Scientist: The target is a DUF4351 domain-containing protein from Cyanophyceae, possibly just one domain of it, and the binder is a nanobody.

Target sequence: MEFATSRQQRGHEEGMQQALEKKIDFLSKFSRIVGFQQGLETGLEKGFHQGLQEGLQKSKQEDIIRILEVRFETISLELRELVGNIDELEVLEILLVQAVKTPSKEKFASVANGIT

Starting nanobody: EVQLQASGGGLVQPGGSLRLSCAASGIDFSKYIMSWYRQAPGKQREVVATIYGTDITKYQDSVEGRFTISRDMAKNTVYLQMNSLKPEDTAVYFCNARNPMNSADQYWGQGTQVTVSS

This is the structural model for those sequences.
């Protein structure tokens, strides 16, 4: 009588258990990889947009100050700090135009204080 | 508690006029950029008019010449005068206050419905 022995049956069950564990482990690793990639893509997108906006803010602040210094030689620390504290790009755009057109740095400061 | 309350909406025929008001409590409008936004059904909210300080204004192209934004600093109130209204102006209108020195410091009002139909 040629039949599966207790050792053969145990070996078959252990082989199936190991195959199942490998499938579960693979699916778990795959799910973590997908989750990591989705998180990375979201973080890179947010970081790029934040960095772009902050770079534009700093560039416009520096351009405003450079224009005022070219036109009027020196500007006060208070005015420099006021411009450097403005986050809103639309206000910085308005003040960039005003820095070109203003008749004096005192008039520019008056406009900047009134708009902020 | 900060509250922005938009009012003055209603139903009006094409060519008509409405004046929206947005009154604030809990904040001092003098430190804020004030805007009106609108949202039509199925569309994204869009800026209509903005006032910076007392009298520097910017308008969406489609409303320039027809709408006027203004503010009363003493009453802590911003207005939108809407003239020559068109069916395209039908939307819920919202007021917005934002701090030019701190982008996280922003408030929205509850909307007021404007309907322009013949």

Where do they meet?

Colleague: Numbering sequentially along each chain, the site lies near the target's C-terminus. It combines acidic D87 and E88 in a loop, helical E90, and a hydrophobic patch of helical V91, I94 and I115. All structures and outcomes here are computed predictions, untested by experiment.

Scientist: Which way do the binder changes D28->P in CDR1 and S103->T in CDR3 together shift affinity?

Colleague: Upward; predicted affinity rises, and this becomes the working design. Position 28 has no lasting target contact before or after. S103 only grazes target D87, whereas threonine, with its extra methyl group, rests against both D87 and E88. That may explain the gain, but neither change is tested alone.

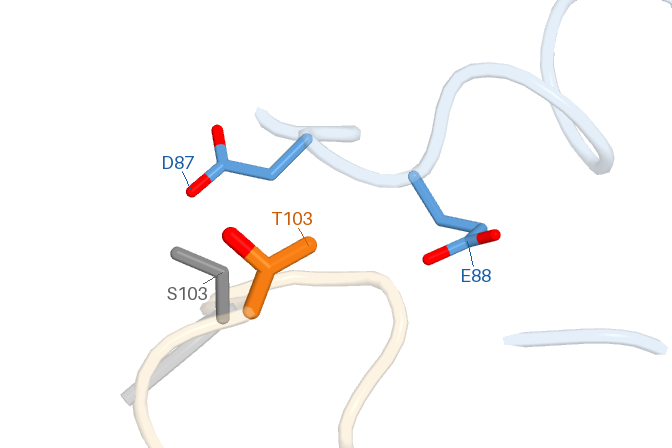
S103->T beside target D87 and E88, with the old side chain gray, the new one orange and target residues blue. In every panel, a dashed line is a polar contact in that particular model; a bond that most other predictions lack is treated as absent in the text.

Scientist: How would you characterise Y52->L, in CDR2?

Colleague: Predicted binding is greatly impaired, so tyrosine stays. Y52 lies against target E90, V91, I94 and I115 and hydrogen-bonds to E90. With leucine, the nanobody has no reliable placement. A smaller, branched side chain probably cannot cover this patch as the flat ring does.

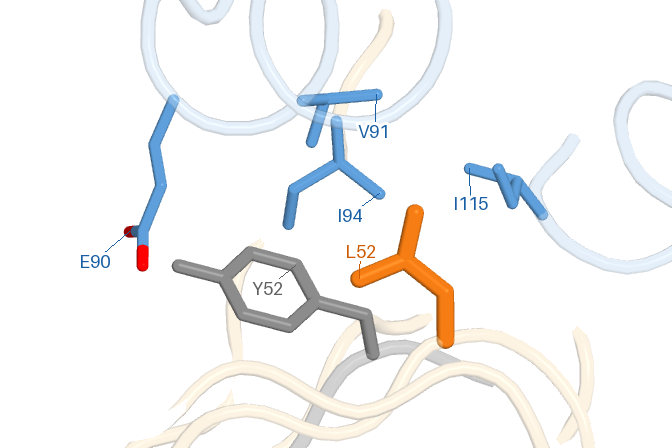
Y52->L with target E90, V91, I94 and I115.

Scientist: Is the design with N102->D, in CDR3, predicted to bind more strongly?

Colleague: No, it appears comparable and is not kept. N102 brushes target D87, and aspartate puts a negative charge near that acid. The binder also loses Y52's hydrogen bond to target E90 and T103's packing against target E88. These shifts look unfavorable, so the contacts don't explain the steady result.

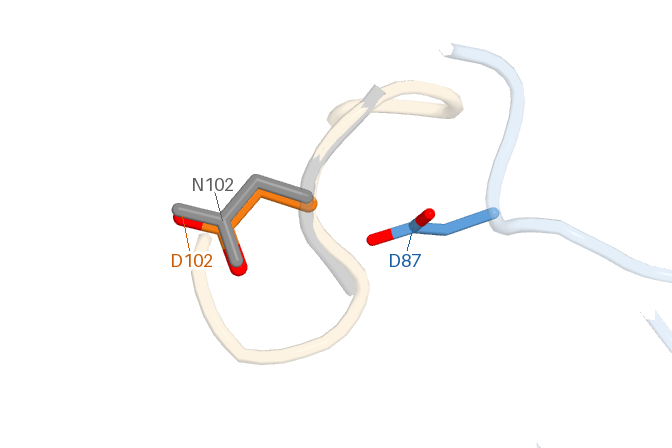
N102->D next to target D87.

Scientist: After Y52->F and I56->P, both in CDR2, how well does the nanobody bind?

Colleague: Far less well, by prediction, and both are dropped. Y52 covers the hydrophobic patch and I56 leans on target I115, but the new design finds no convincing fit. Phenylalanine lacks the hydroxyl that bonds to target E90, while proline constrains the backbone. Their effects cannot be separated here.

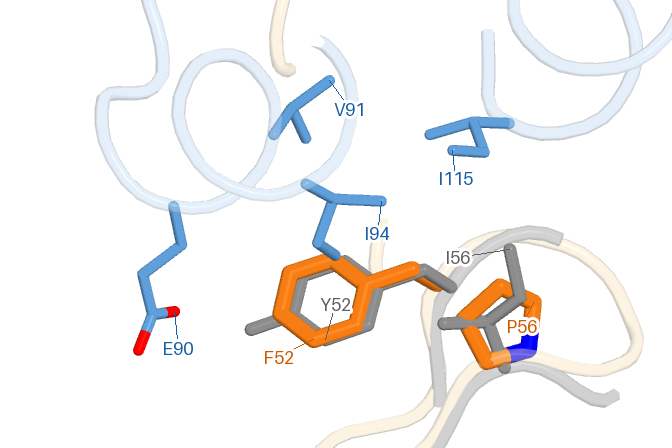
Y52->F and I56->P with target E90, V91, I94 and I115.

Scientist: G53->E in CDR2 with P100->E in CDR3 would impair recognition. True?

Colleague: True, modelled recognition suffers badly, so neither is kept. G53 skims target G114 and I115, while P100 meets target T116 and forms backbone-to-backbone hydrogen bonds with D87 and E88. Afterward, the bound arrangement is uncertain. Crowding, an altered loop shape or added negative charge near an acidic site could each contribute.

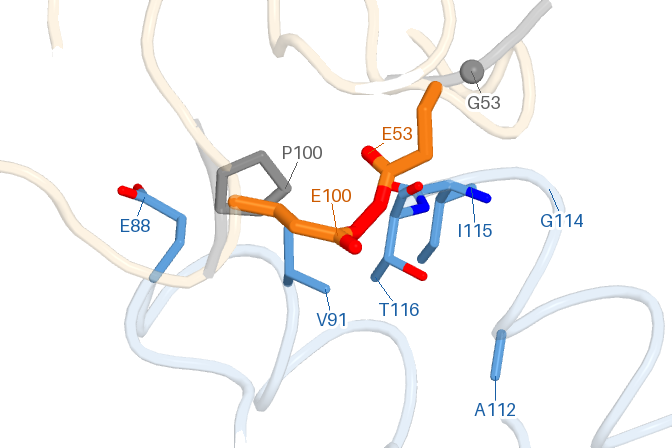
P100->E and G53->E laid onto the earlier design's pose, with target E88, V91, A112, G114, I115 and T116.

Scientist: Rate K58->R, in CDR2, as positive, negative or null for affinity.

Colleague: Positive in the predictions, and it joins the working design. Both side chains form a salt bridge with target E90. Arginine's broad guanidinium group may meet the carboxylate at a better angle. Binder Y52 loses its hydrogen bond to E90, which suggests that bond is dispensable.

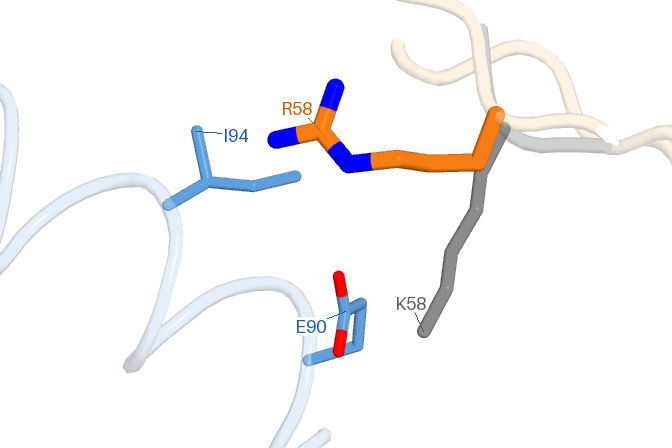
K58->R near target E90 and I94.

Scientist: In which direction does P100->K move affinity?

Colleague: Predicted affinity drops steeply, so proline remains. P100 sits against target T116 and pairs with the backbone of D87 and E88; with lysine, no dependable complex emerges. Both charges have now fared poorly here, though glutamate came with another change. Proline's rigid ring may hold CDR3 in shape for that pairing.

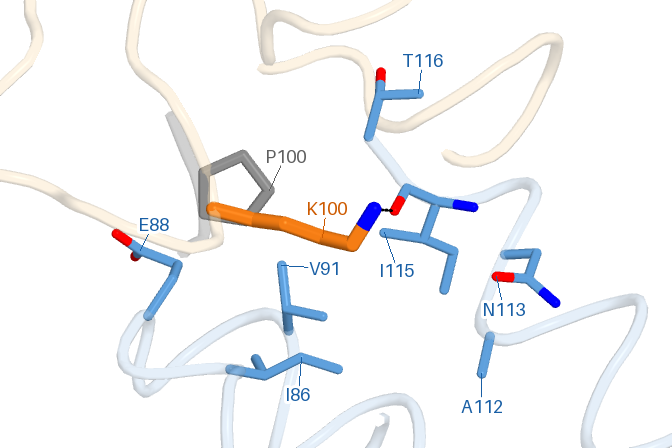
P100->K among target I86, E88, V91, A112, N113, I115 and T116.

Scientist: What is the binding outcome of I56->T?

Colleague: Much weaker computed binding, and the change is discarded. In the working design, I56 presses against target I94. Threonine makes only glancing contact with target I94 and I115. Being smaller and more polar, it probably covers this greasy surface poorly.

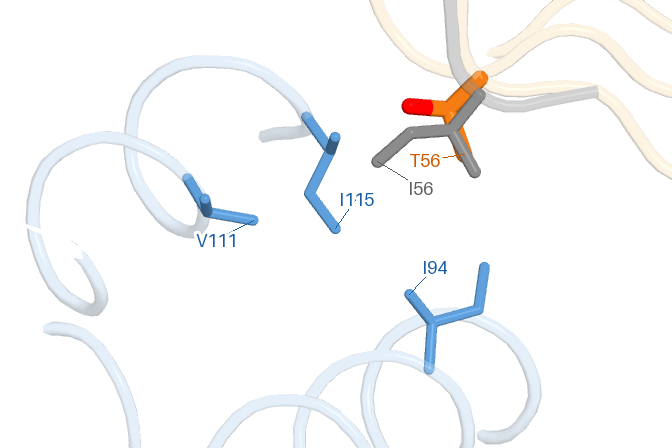
I56->T with target I94, V111 and I115.

Scientist: Is M101->R, in CDR3, expected to strengthen binding?

Colleague: No, it is expected to weaken it, so methionine stays. M101 nestles against target N85, I86 and T116. Arginine trades that packing for a hydrogen bond to T116, apparently a poor substitute for the fit of a flexible, nonpolar chain.

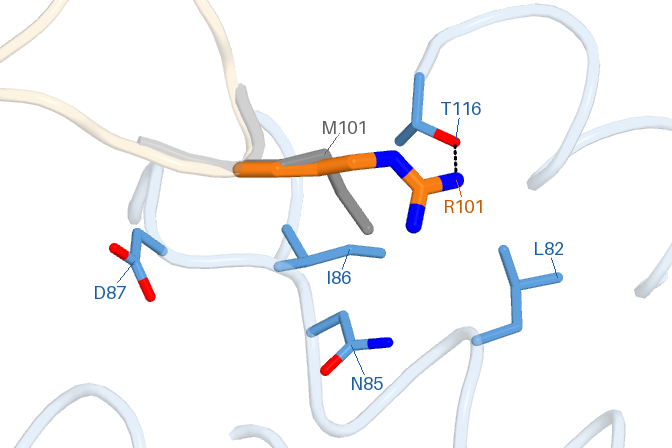
M101->R with target L82, N85, I86, D87 and T116.

Scientist: How well does the nanobody bind after R98->T, in CDR3?

Colleague: Much less well than before, the predictions say, and it is set aside. R98 forms a salt bridge with target E88, while the threonine design cannot be placed with confidence. Threonine is short and neutral, so lost reach and charge are plausible causes.

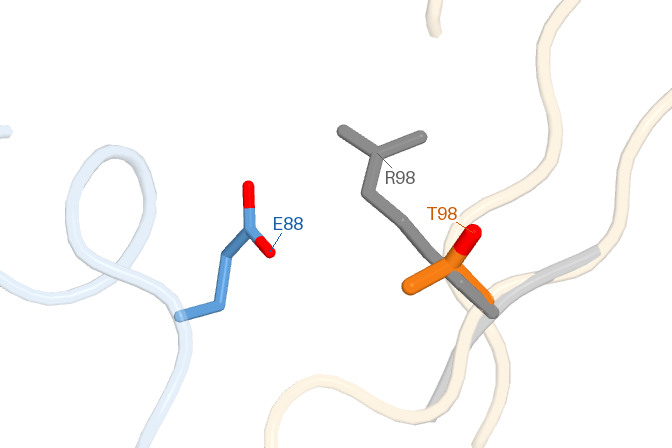
R98->T laid onto the earlier design's pose, beside target E88.

Scientist: Is it true that G53->F would impair recognition?

Colleague: Yes, predicted recognition is severely impaired, and glycine is retained. G53 lightly touches target G114 and I115; with phenylalanine, the nanobody has no settled position. There may be too little room for a ring, or CDR2 may need glycine's backbone freedom.

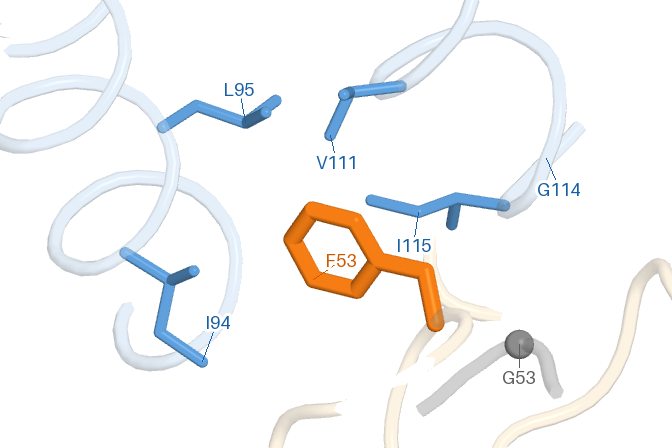
G53->F with target I94, L95, V111, G114 and I115.

Scientist: Is N102->Y positive, negative or null for affinity?

Colleague: Negative, as modelled, so asparagine stays. Old and new side chains alike merely brush target D87. The bulky ring gains no packing, but the contacts don't account for the decline.

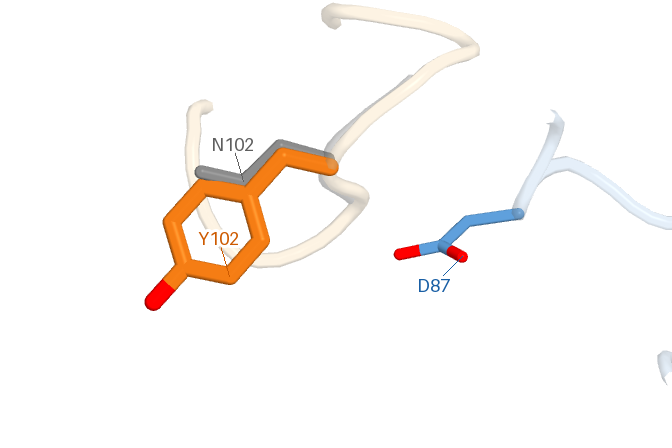
N102->Y beside target D87.

Scientist: Predict the shift in affinity when G53->F and N102->D are combined.

Colleague: Sharply downward in the prediction, leaving the working design as it is. The light contacts of G53 with target G114 and I115, and of N102 with target D87, give way to an uncertain arrangement. Separately, G53->F is very damaging and N102->D roughly neutral in an earlier design, so phenylalanine is the likelier cause.

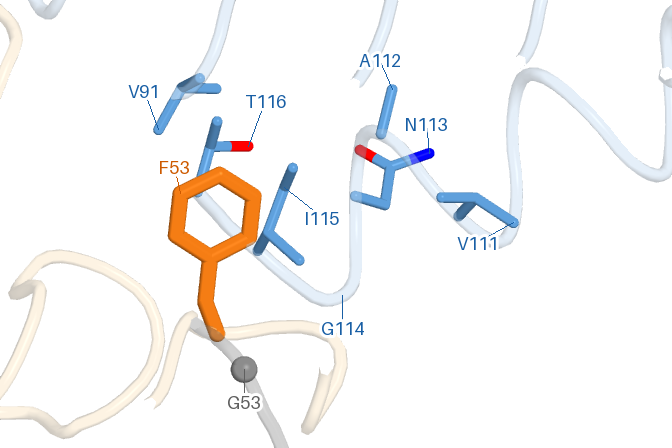
G53->F laid onto the earlier design's pose, with target V91 and V111 through T116.

Scientist: Characterise the effect of R98->K on binding.

Colleague: Predicted binding improves, and lysine enters the working design. It preserves the salt bridge with target E88, while binder T103 gains a backbone hydrogen bond to target D87. Unlike threonine, lysine keeps the charge, and its slimmer tip than arginine's may let CDR3 settle more snugly.

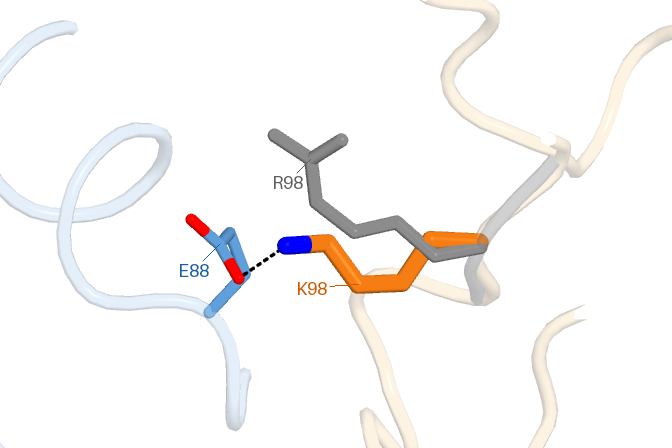
R98->K beside target E88.

Scientist: Is the design with I33->N, in CDR1, predicted to bind more tightly?

Colleague: No, it comes out about the same and is not adopted. I33 rests on target E88. Asparagine instead hydrogen-bonds to the backbone of target I115, and binder K98 loses its salt bridge with E88. The gain and losses may roughly cancel.

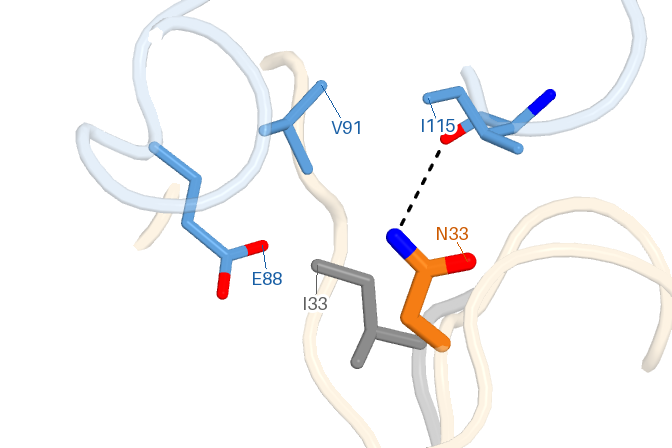
I33->N with target E88, V91 and I115.

Scientist: After A104->R, in CDR3, how well does it bind?

Colleague: About as well as before, by prediction, so alanine remains. A104 has no consistent target contact, and arginine only just reaches target Q50, outside the main site. So marginal a touch probably adds little.

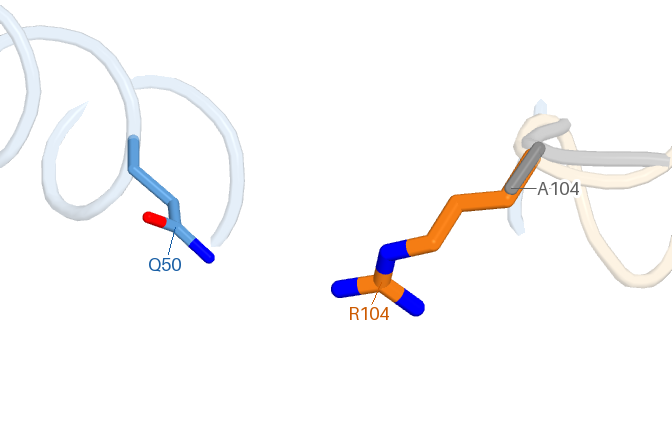
A104->R near target Q50.

Scientist: Which design is best overall?

Colleague: The one carrying D28->P, S103->T, K58->R and R98->K. It is predicted to bind far better than the starting nanobody, with a confidently modelled interface.

Final sequence: EVQLQASGGGLVQPGGSLRLSCAASGIPFSKYIMSWYRQAPGKQREVVATIYGTDITRYQDSVEGRFTISRDMAKNTVYLQMNSLKPEDTAVYFCNAKNPMNTADQYWGQGTQVTVSS

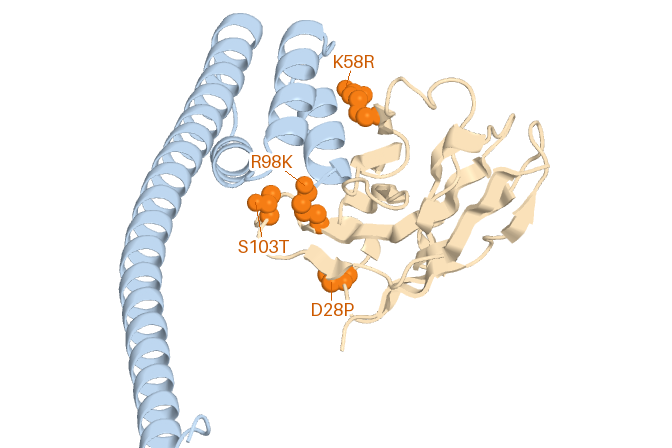
The whole final complex, with the target pale blue, the binder pale orange and side chains that differ from the start as orange spheres.

Scientist: What does this target want from a binder?

Colleague: The predictions favor hydrophobic cover with positive charges alongside. In the binder's CDR2, that means tyrosine at 52 across target V91, I94 and I115, a nonpolar isoleucine at 56 against I94, and glycine at 53. Arginine at binder position 58 pairs with target E90, and lysine at 98 with target E88. The preferred basic residue differs by position, so charge alone is an incomplete guide.

In CDR3, they favor proline at 100 for backbone pairing with target D87 and E88, and methionine at 101 against target N85, I86 and T116. Binder T103 fits the acidic loop too, although its benefit is not separated from that of P28. There is some latitude, since the binder tolerates asparagine at 33, aspartate at 102 and arginine at 104.

The predictions argue against bulk at binder position 53, leucine at 52, a small polar residue at 56, a short neutral one at 98, charged replacements at 100, arginine at 101 and tyrosine at 102.